# Mutations at the interface between a minibinder and a Stachybotrys EthD domain protein

The target is an EthD domain-containing protein from the fungus Stachybotrys, and the sequence used may represent one domain of it. The binding site covers a largely helical stretch near the C-terminus, together with the loop and strand that follow.

Target sequence: MAFSSTVLYPKNKESTFDMEYYLNTHMPLVHEVWGPSGMQGWQVIKYDANVGVPFSVAAILTWKDEASYEAGRSSPRTPEIFADIPKFSNETPLFLSGAMFTSK

Starting minibinder, 77 residues: SERMRRLERKIRRLARRLARENGVDEEEMRREIAIEIKGAKYYALFFPGERDYKFMRDFLVRKAKEIVEEIKERQRQ

In silico complex, binder last:
Amino acid sequence: MAFSSTVLYPKNKESTFDMEYYLNTHMPLVHEVWGPSGMQGWQVIKYDANVGVPFSVAAILTWKDEASYEAGRSSPRTPEIFADIPKFSNETPLFLSGAMFTSK
Amino acid sequence: SERMRRLERKIRRLARRLARENGVDEEEMRREIAIEIKGAKYYALFFPGERDYKFMRDFLVRKAKEIVEEIKERQRQ
């Protein structure tokens, strides 16, 4: 069963997010580190700024299965991904994970 | 968490000691290790287990040693 992880970046008046760095540096790093462990793809979403929701950006990652996700989190290079976060965001992200029950 | 705060203090002390012992700029060392510590705090939000804590602790010790050598090499230019 495919598995998903999601990173949500909070939106506050003082929040900053460098989308150019995220797309051109951070996500290529994520692909390099987790692709070999079975991360199959991602979607990056910038949410509508004129809505009162508490998040500005999300990354939704698709994994082959839960075992692949566990292999990715246990990679010796995974801390590099998390250490990179302060270079594009001044917010503490939220992390979610779970089985993908369906998709079309 | 309290153990993450304790780990942070231990890693900051290690970094200061390594910088002094190796003659590297202490402020540069402090800034670089702070990035790694912040990343470790993010890791702990997602992976809060005992195994994950030990993995992260060992990573931070290794990074402190790598960072001090990187700064030392830059200072030799």
């Amino acid at each position: 069963m495919a598995f998903s992880s999601t990173v949500l970046y909070p939106k506050n008046k003082e929040s900053t997010f460098d989308m150019e760095y995220y797309l051109n540096t951070h996500m290529p790093l994520v692909h390099e580190v987790w692709g070999p462990s079975g991360m199959q793809g991602w979607q990056v979403i910038k949410y509508d700024a004129n809505v009162g929701v508490p998040f500005s950006v999300a990354a939704i990652l698709t994994w082959k299965d839960e075992a692949s996700y566990e292999a990715g989190r246990s990679s010796p290079r995974t801390p590099e991904i998390f250490a990179d976060i302060p270079k594009f965001s001044n917010e503490t992200p939220l992390f979610l994970s779970g089985a993908m029950f369906t998709s079309k | 968490s309290e153990r993450m705060r304790r780990l942070e203090r231990k890693i900051r002390r290690l970094a200061r000691r390594l910088a002094r012992e190796n003659g590297v700029d202490e402020e540069e060392m402090r800034r670089e290790i702070a990035i790694e510590i912040k990343g470790a705090k993010y890791y702990a939000l997602f992976f809060p287990g005992e195994r994950d804590y030990k993995f992260m602790r060992d990573f931070l010790v290794r990074k402190a040693k790598e960072i001090v050598e990187e700064i030392k090499e830059r200072q030799r230019q």

At the start, the binder meets the target through Lys38, Tyr42, Tyr43 and Phe46 on its second helix, Phe47 in the next loop, and Asp52, Phe55 and Phe59 on its third helix. None of these binders has been made or assayed, so all structures and binding effects are predictions. Each candidate is built from and compared with the working design, the best one so far.

## 1. Positions 46 and 59

With tryptophan in place of Phe46 and leucine in place of Phe59, predicted affinity falls. In the starting design, Phe46 lies against target Phe82 and Phe95, and Phe59 against target Pro79. The candidate cannot be placed reliably on the target, so its contacts offer no explanation, and both mutations are dropped.

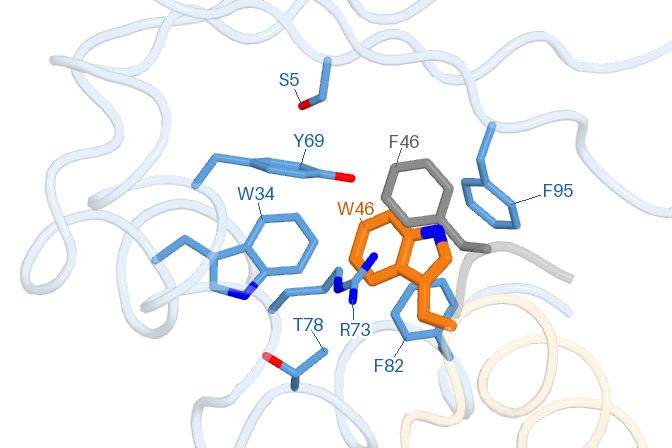
Tryptophan in place of binder Phe46 near target Tyr69, Phe82 and Phe95, with the old side chain gray, the new one orange and target residues blue. Throughout, dashed lines are the polar contacts of just the one model drawn; only those that persist from model to model count as bonds in the text.

## 2. Positions 42 and 46

Aspartate in place of Tyr42, together with tyrosine in place of Phe46, lowers predicted affinity. Tyr42 originally covers target Ile85, Pro86, Thr92 and Pro93, a largely nonpolar patch that may suit a short, charged side chain poorly. No dependable complex emerges to check this, and the starting design stays.

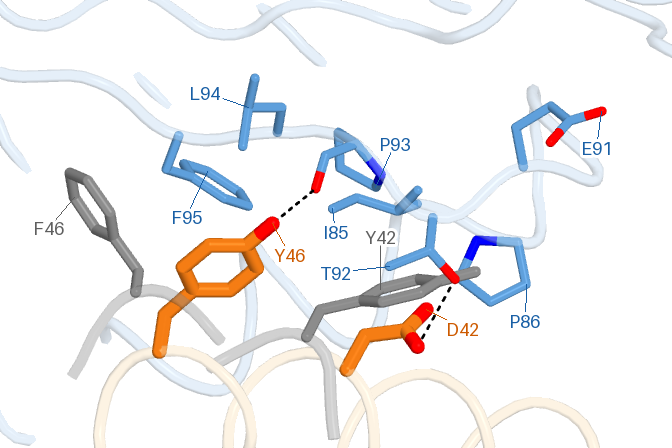
Aspartate in place of Tyr42 and tyrosine in place of Phe46, with target Ile85, Pro86, Pro93 and Phe95.

## 3. Position 55

This candidate has aspartate in place of Phe55, and predicted affinity rises sharply. Phenylalanine touches target Pro76 and Pro79, whereas aspartate keeps only Pro76. Elsewhere, target Lys87 gains a salt bridge with binder Glu36 and contact with Ile35, although the like-charged binder Lys63 also comes close. Binder Tyr43 loses its hydrogen bond to the backbone of target Arg73.

A small acidic group may suit this spot better than a hydrophobic ring, and the distant changes suggest that the binder settles differently. The candidate becomes the working design.

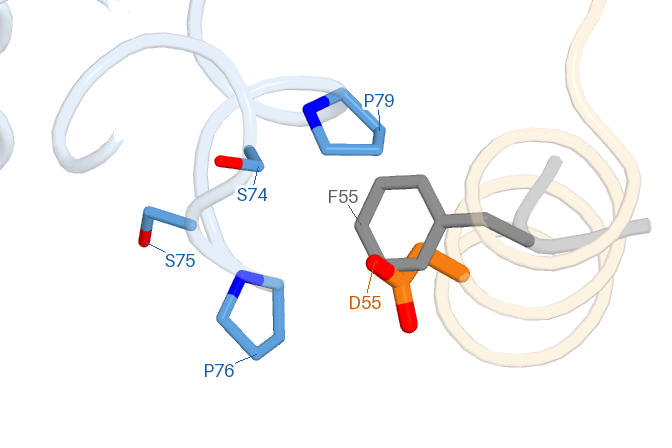
Aspartate in place of Phe55, with target Ser74, Ser75, Pro76 and Pro79.

## 4. Positions 47 and 59

With glutamine in place of Phe47 and leucine in place of Phe59, predicted affinity falls. Glutamine hydrogen-bonds to target Arg73 but gives up the ring's contact with Phe82, while leucine retains target Pro79 and Glu80 but misses Ala83. Binder Phe46 exchanges target Leu94 for Tyr69 and Arg73, and binder Asp52 loses its salt bridge to Arg73. The new contacts apparently fail to repay these losses, and neither mutation is kept.

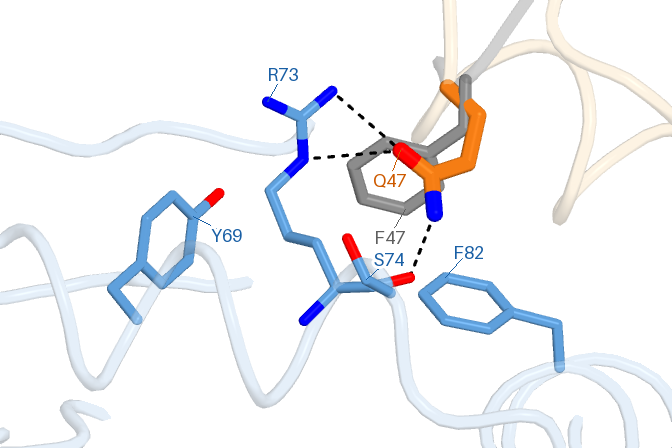
Glutamine in place of Phe47, with target Tyr69, Arg73, Ser74 and Phe82.

## 5. Position 36

Alanine in place of Glu36, on the second helix, makes predicted affinity fall. The salt bridge to target Lys87 disappears, and the methyl group only grazes target Ala83. The lost charge pair probably outweighs a new contact between binder Ile35 and target Pro86. Glu36 stays.

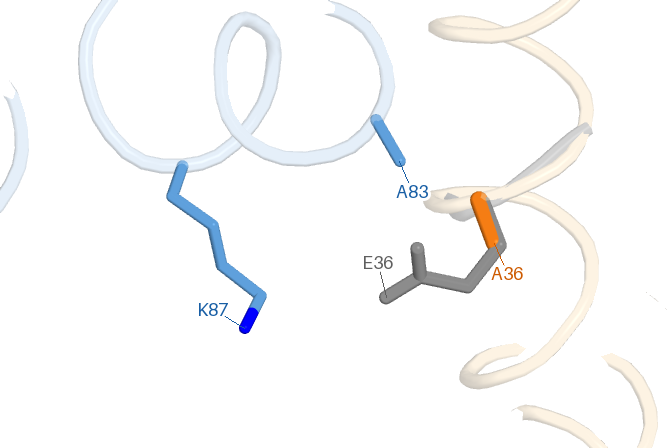
Alanine in place of Glu36, with target Ala83 and Lys87.

## 6. Positions 35 and 43

The mutations are valine in place of Ile35 and phenylalanine in place of Tyr43, and predicted affinity falls steeply. Valine still meets target Lys87, and phenylalanine still rests on target Thr78, Pro79 and Phe82. The contacts do not explain why removing a methylene and a hydroxyl costs so much. The pair is discarded.

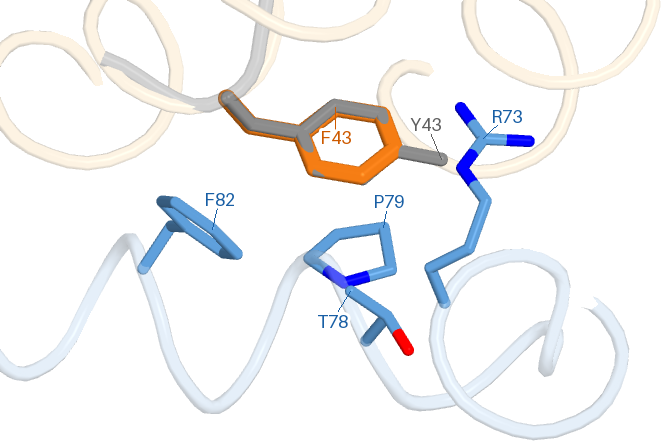
Phenylalanine in place of Tyr43, with target Arg73, Thr78, Pro79 and Phe82.

## 7. Positions 38 and 42

Leucine in place of both Lys38 and Tyr42 brings a large fall in predicted affinity. Both original residues lean on target Pro86, and the candidate has no trustworthy bound arrangement. Leucine may lack the reach and flat face of tyrosine, but the two mutations cannot be judged separately. Neither is retained.

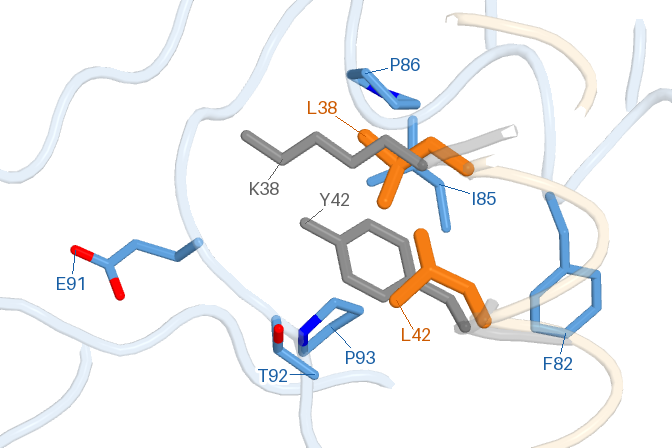
Leucine in place of Lys38 and Tyr42, with target Ile85, Pro86, Thr92 and Pro93.

## 8. Positions 35 and 46

With threonine in place of Ile35 and tyrosine in place of Phe46, predicted affinity rises. Tyrosine preserves the ring's contact with target Leu94 and Phe95 and adds hydrogen bonds to the backbone of Pro93 and Phe95. Threonine trades isoleucine's packing against target Lys87 for glancing contact with Ala83, Pro86 and Lys87. A hydroxyl that satisfies backbone groups along the target's strand is a plausible benefit, though neither mutation is tested alone. Both enter the working design.

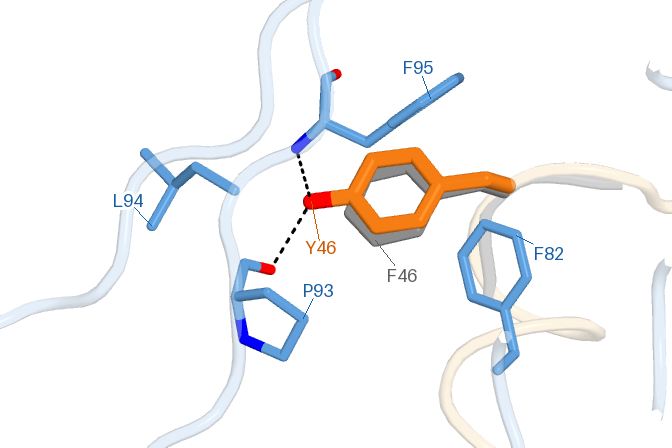
Tyrosine in place of Phe46, with target Phe82, Pro93, Leu94 and Phe95.

## 9. Position 59

Methionine in place of Phe59 leaves predicted affinity essentially unchanged. The flexible nonpolar chain covers target Pro79, Glu80 and Ala83 as the ring does, and binder Arg62 gains a salt bridge to Glu80. An aromatic ring seems dispensable here, but without a clear gain the working design keeps Phe59.

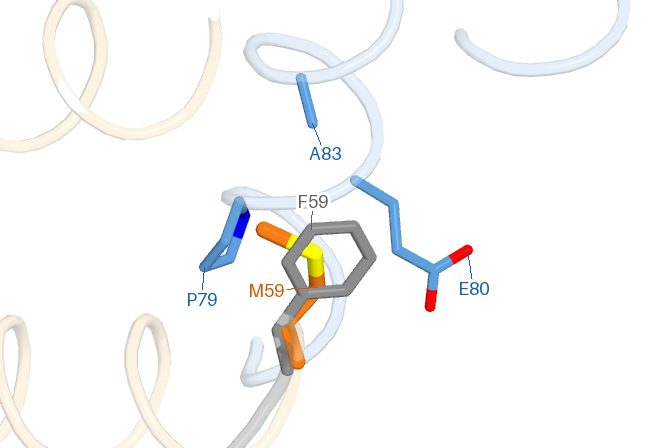
Methionine in place of Phe59, with target Pro79, Glu80 and Ala83.

## 10. Positions 55 and 56

When the third helix carries tyrosine in place of Asp55 and alanine in place of Met56, predicted affinity falls. Tyrosine reaches target Ser75 as well as Pro76, while alanine, like methionine, only brushes target Pro79. Binder Arg51 and Arg62 gain polar contacts with target Ser74 and Glu80, respectively. However, binder Asp52 loses its salt bridge to target Arg73 and binder Phe47 leaves target Phe95, which may matter more. The candidate is set aside.

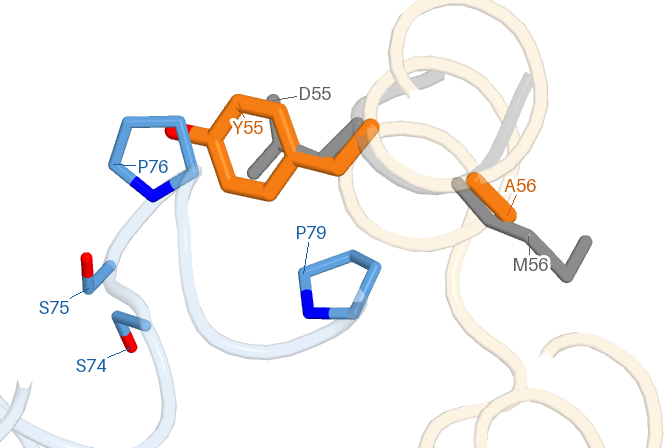
Tyrosine in place of Asp55 and alanine in place of Met56, with target Ser75, Pro76 and Pro79.

## 11. Position 42

Phenylalanine in place of Tyr42 sends predicted affinity sharply down. In the working design, this tyrosine hydrogen-bonds to the backbone of target Glu91. Phenylalanine keeps target Ile85, Pro86 and Thr92 but loses that bond and the Pro93 contact, and binder Tyr46 loses its bond to target Phe95. Only a hydroxyl is removed, so this group probably helps seat both rings. Tyr42 stays.

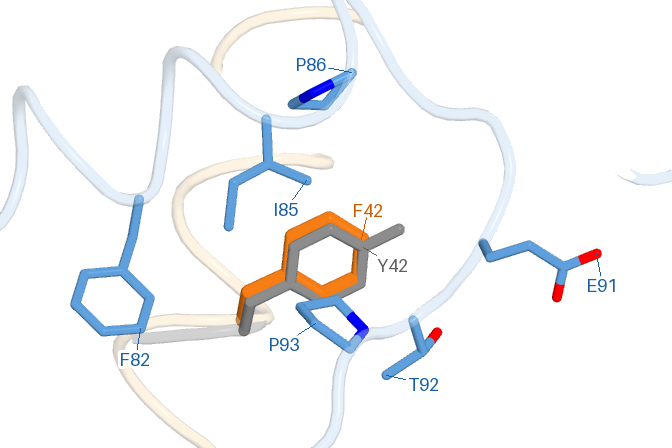
Phenylalanine in place of Tyr42, with target Ile85, Pro86, Glu91, Thr92 and Pro93.

## 12. Positions 42 and 43

Serine in place of Tyr42 is paired with tryptophan in place of Tyr43, and predicted affinity falls heavily. The modelled complex is too uncertain to interpret. Serine may be too short to reach target Glu91, or tryptophan too bulky beside target Thr78, Pro79 and Phe82. Both tyrosines remain.

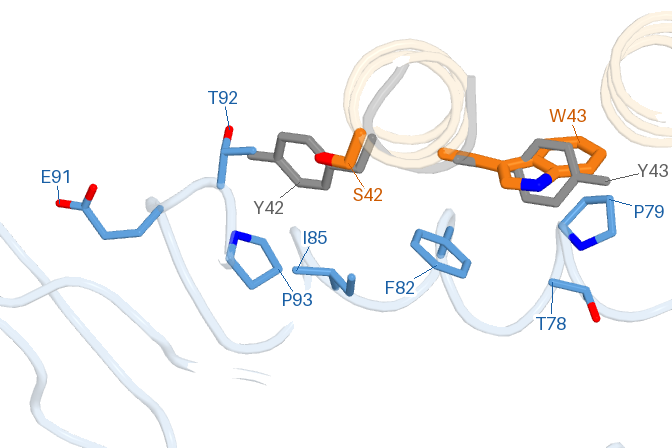
Serine in place of Tyr42 and tryptophan in place of Tyr43, with target Thr78, Pro79, Phe82 and Glu91.

## 13. Positions 40 and 56

Isoleucine in place of Ala40, together with alanine in place of Met56, raises predicted affinity. Ala40, on the second helix, scarcely reaches target Ala83, whereas isoleucine sits against both Pro79 and Ala83. Position 56 skims target Pro79 before and after. The branched side chain plausibly fills spare room over a nonpolar surface, although its share of the gain is not isolated. Both mutations are carried forward.

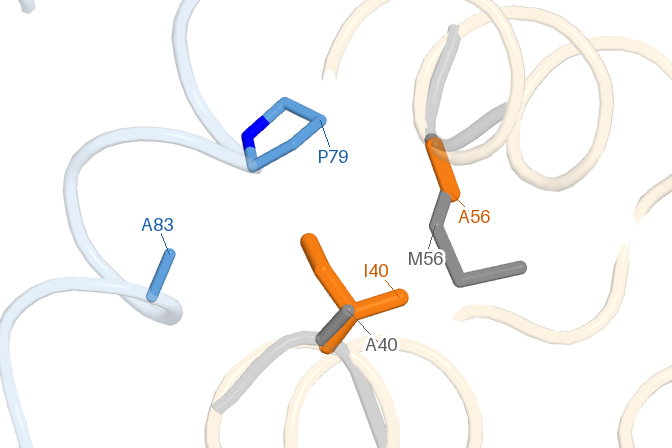
Isoleucine in place of Ala40 and alanine in place of Met56, with target Pro79 and Ala83.

## 14. Position 55

With proline in place of Asp55, predicted affinity falls. Proline touches target Pro79 in addition to Pro76, but the salt bridge from binder Asp52 to target Arg73 breaks. Binder Tyr46 leaves target Leu94, and its backbone gains a hydrogen bond to Arg73. Proline lacks both the charge and the backbone NH of aspartate, and may unsettle this part of the third helix. Asp55 is retained.

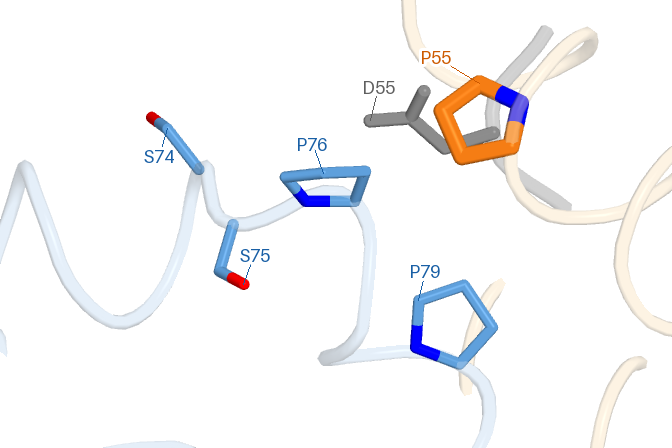
Proline in place of Asp55, with target Ser74, Ser75, Pro76 and Pro79.

## 15. Position 43

Glutamate in place of Tyr43 produces a steep fall in predicted affinity. It keeps target Pro79 and Phe82 but loses Thr78. Binder Glu36, Lys38 and Ile40 part from target Lys87, Pro86 and Ala83, respectively, while binder Tyr42 and Tyr46 pick up target Phe82 and binder Thr35 closes on Ala83. A carboxylate on this nonpolar patch probably disturbs the seating of the whole helix. The mutation is dropped.

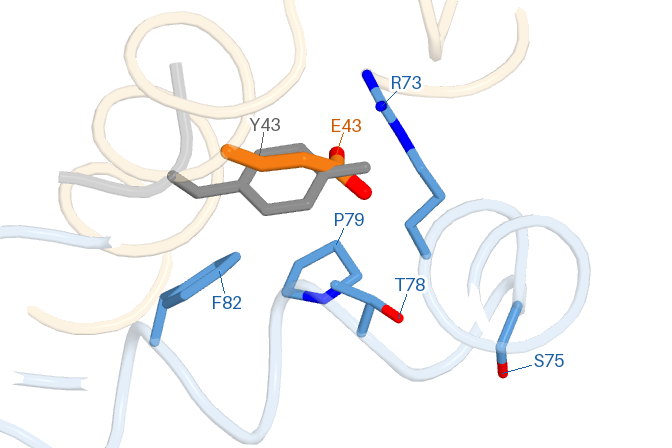
Glutamate in place of Tyr43, with target Arg73, Thr78, Pro79 and Phe82.

## 16. Positions 52 and 56

This candidate has leucine in place of Asp52 and methionine in place of Ala56, and predicted affinity falls greatly. Leucine cannot replace the salt bridge to target Arg73 and finds no lasting partner, while position 56 remains marginal against target Pro79. Binder Tyr46 loses its bond to target Phe95, though binder Arg62 pairs with target Glu80. The missing acid may contribute, but the effects are not separated. Neither mutation is kept.

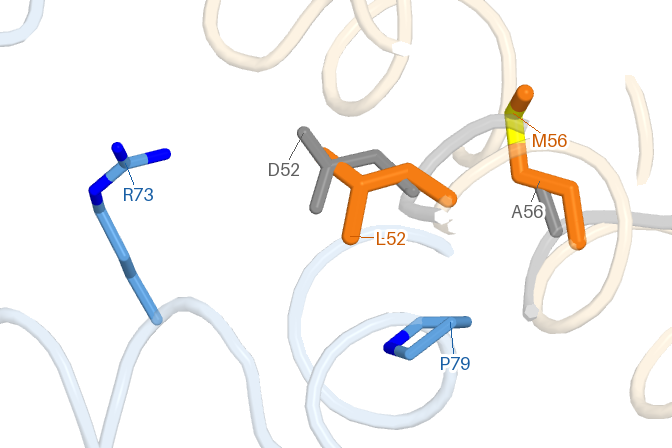
Leucine in place of Asp52 and methionine in place of Ala56, with target Arg73 and Pro79.

## 17. Positions 39 and 52

With isoleucine in place of Gly39 and glutamate in place of Asp52, predicted affinity falls sharply. No credible binding arrangement results. Gly39 lightly touches target Phe82, Ala83 and Pro86, so a bulky side chain might hold the helices apart. Glutamate keeps the charge, but its length might alter the pairing with target Arg73. The working design stands.

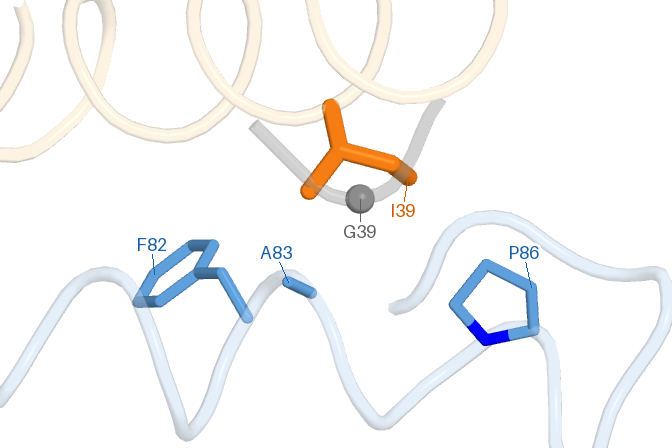
Isoleucine in place of Gly39, with target Phe82, Ala83 and Pro86.

## 18. Position 42

Glutamate in place of Tyr42 lowers predicted affinity by a wide margin. It touches target Phe82 and Thr92 but abandons Ile85, Pro86, Pro93 and the Glu91 hydrogen bond. Binder Tyr46 loses part of its hold on the target's strand and Asp52 its salt bridge, although Phe47 gains target Thr78. As phenylalanine also fares badly, this position appears to need ring and hydroxyl together. Tyr42 remains.

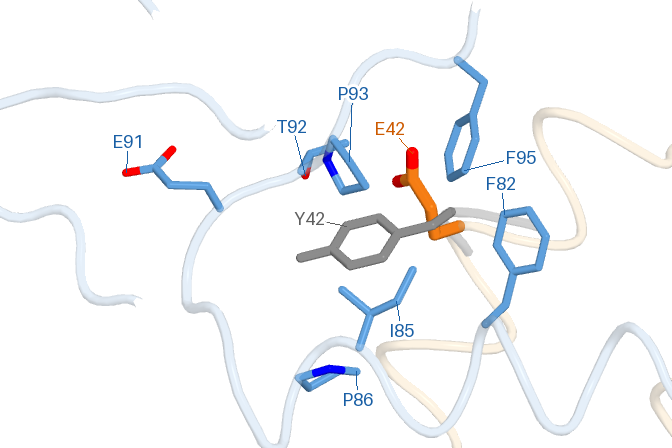
Glutamate in place of Tyr42, with target Phe82, Ile85, Pro86, Glu91, Thr92 and Pro93.

## The final design and what the predictions favor

Candidate 13 is the best overall, with a confidently modelled interface and predicted affinity far above the start. It carries threonine in place of Ile35, isoleucine in place of Ala40, tyrosine in place of Phe46, aspartate in place of Phe55 and alanine in place of Met56.

Final sequence: SERMRRLERKIRRLARRLARENGVDEEEMRREIATEIKGIKYYALYFPGERDYKDARDFLVRKAKEIVEEIKERQRQ

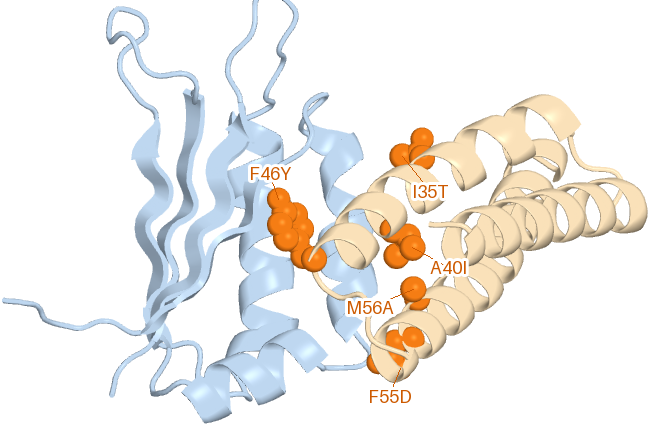
The final complex, with the target pale blue, the binder pale orange and side chains that differ from the start as orange spheres.

The predictions favor an aromatic center on the binder's second helix. Tyr42 covers target Ile85, Pro86, Thr92 and Pro93 while bonding to the Glu91 backbone, and Tyr46 similarly combines packing with backbone bonds along target Pro93 to Phe95. Binder Tyr43 and the loop residue Phe47 both meet target Phe82. Nonpolar side chains suit target Pro79 and Ala83: isoleucine at binder position 40, and phenylalanine or methionine at 59. Support for Ile40 and Tyr46 comes only from paired mutations.

Around this center the predictions favor acidic binder residues, with Glu36 facing target Lys87, Asp52 facing target Arg73 and Asp55 beside target Pro76. They disfavor removing the Tyr42 hydroxyl, putting acids at 42 or 43, using aromatic residues or proline at 55, and giving up either salt bridge. More tentatively, they favor keeping position 39 small.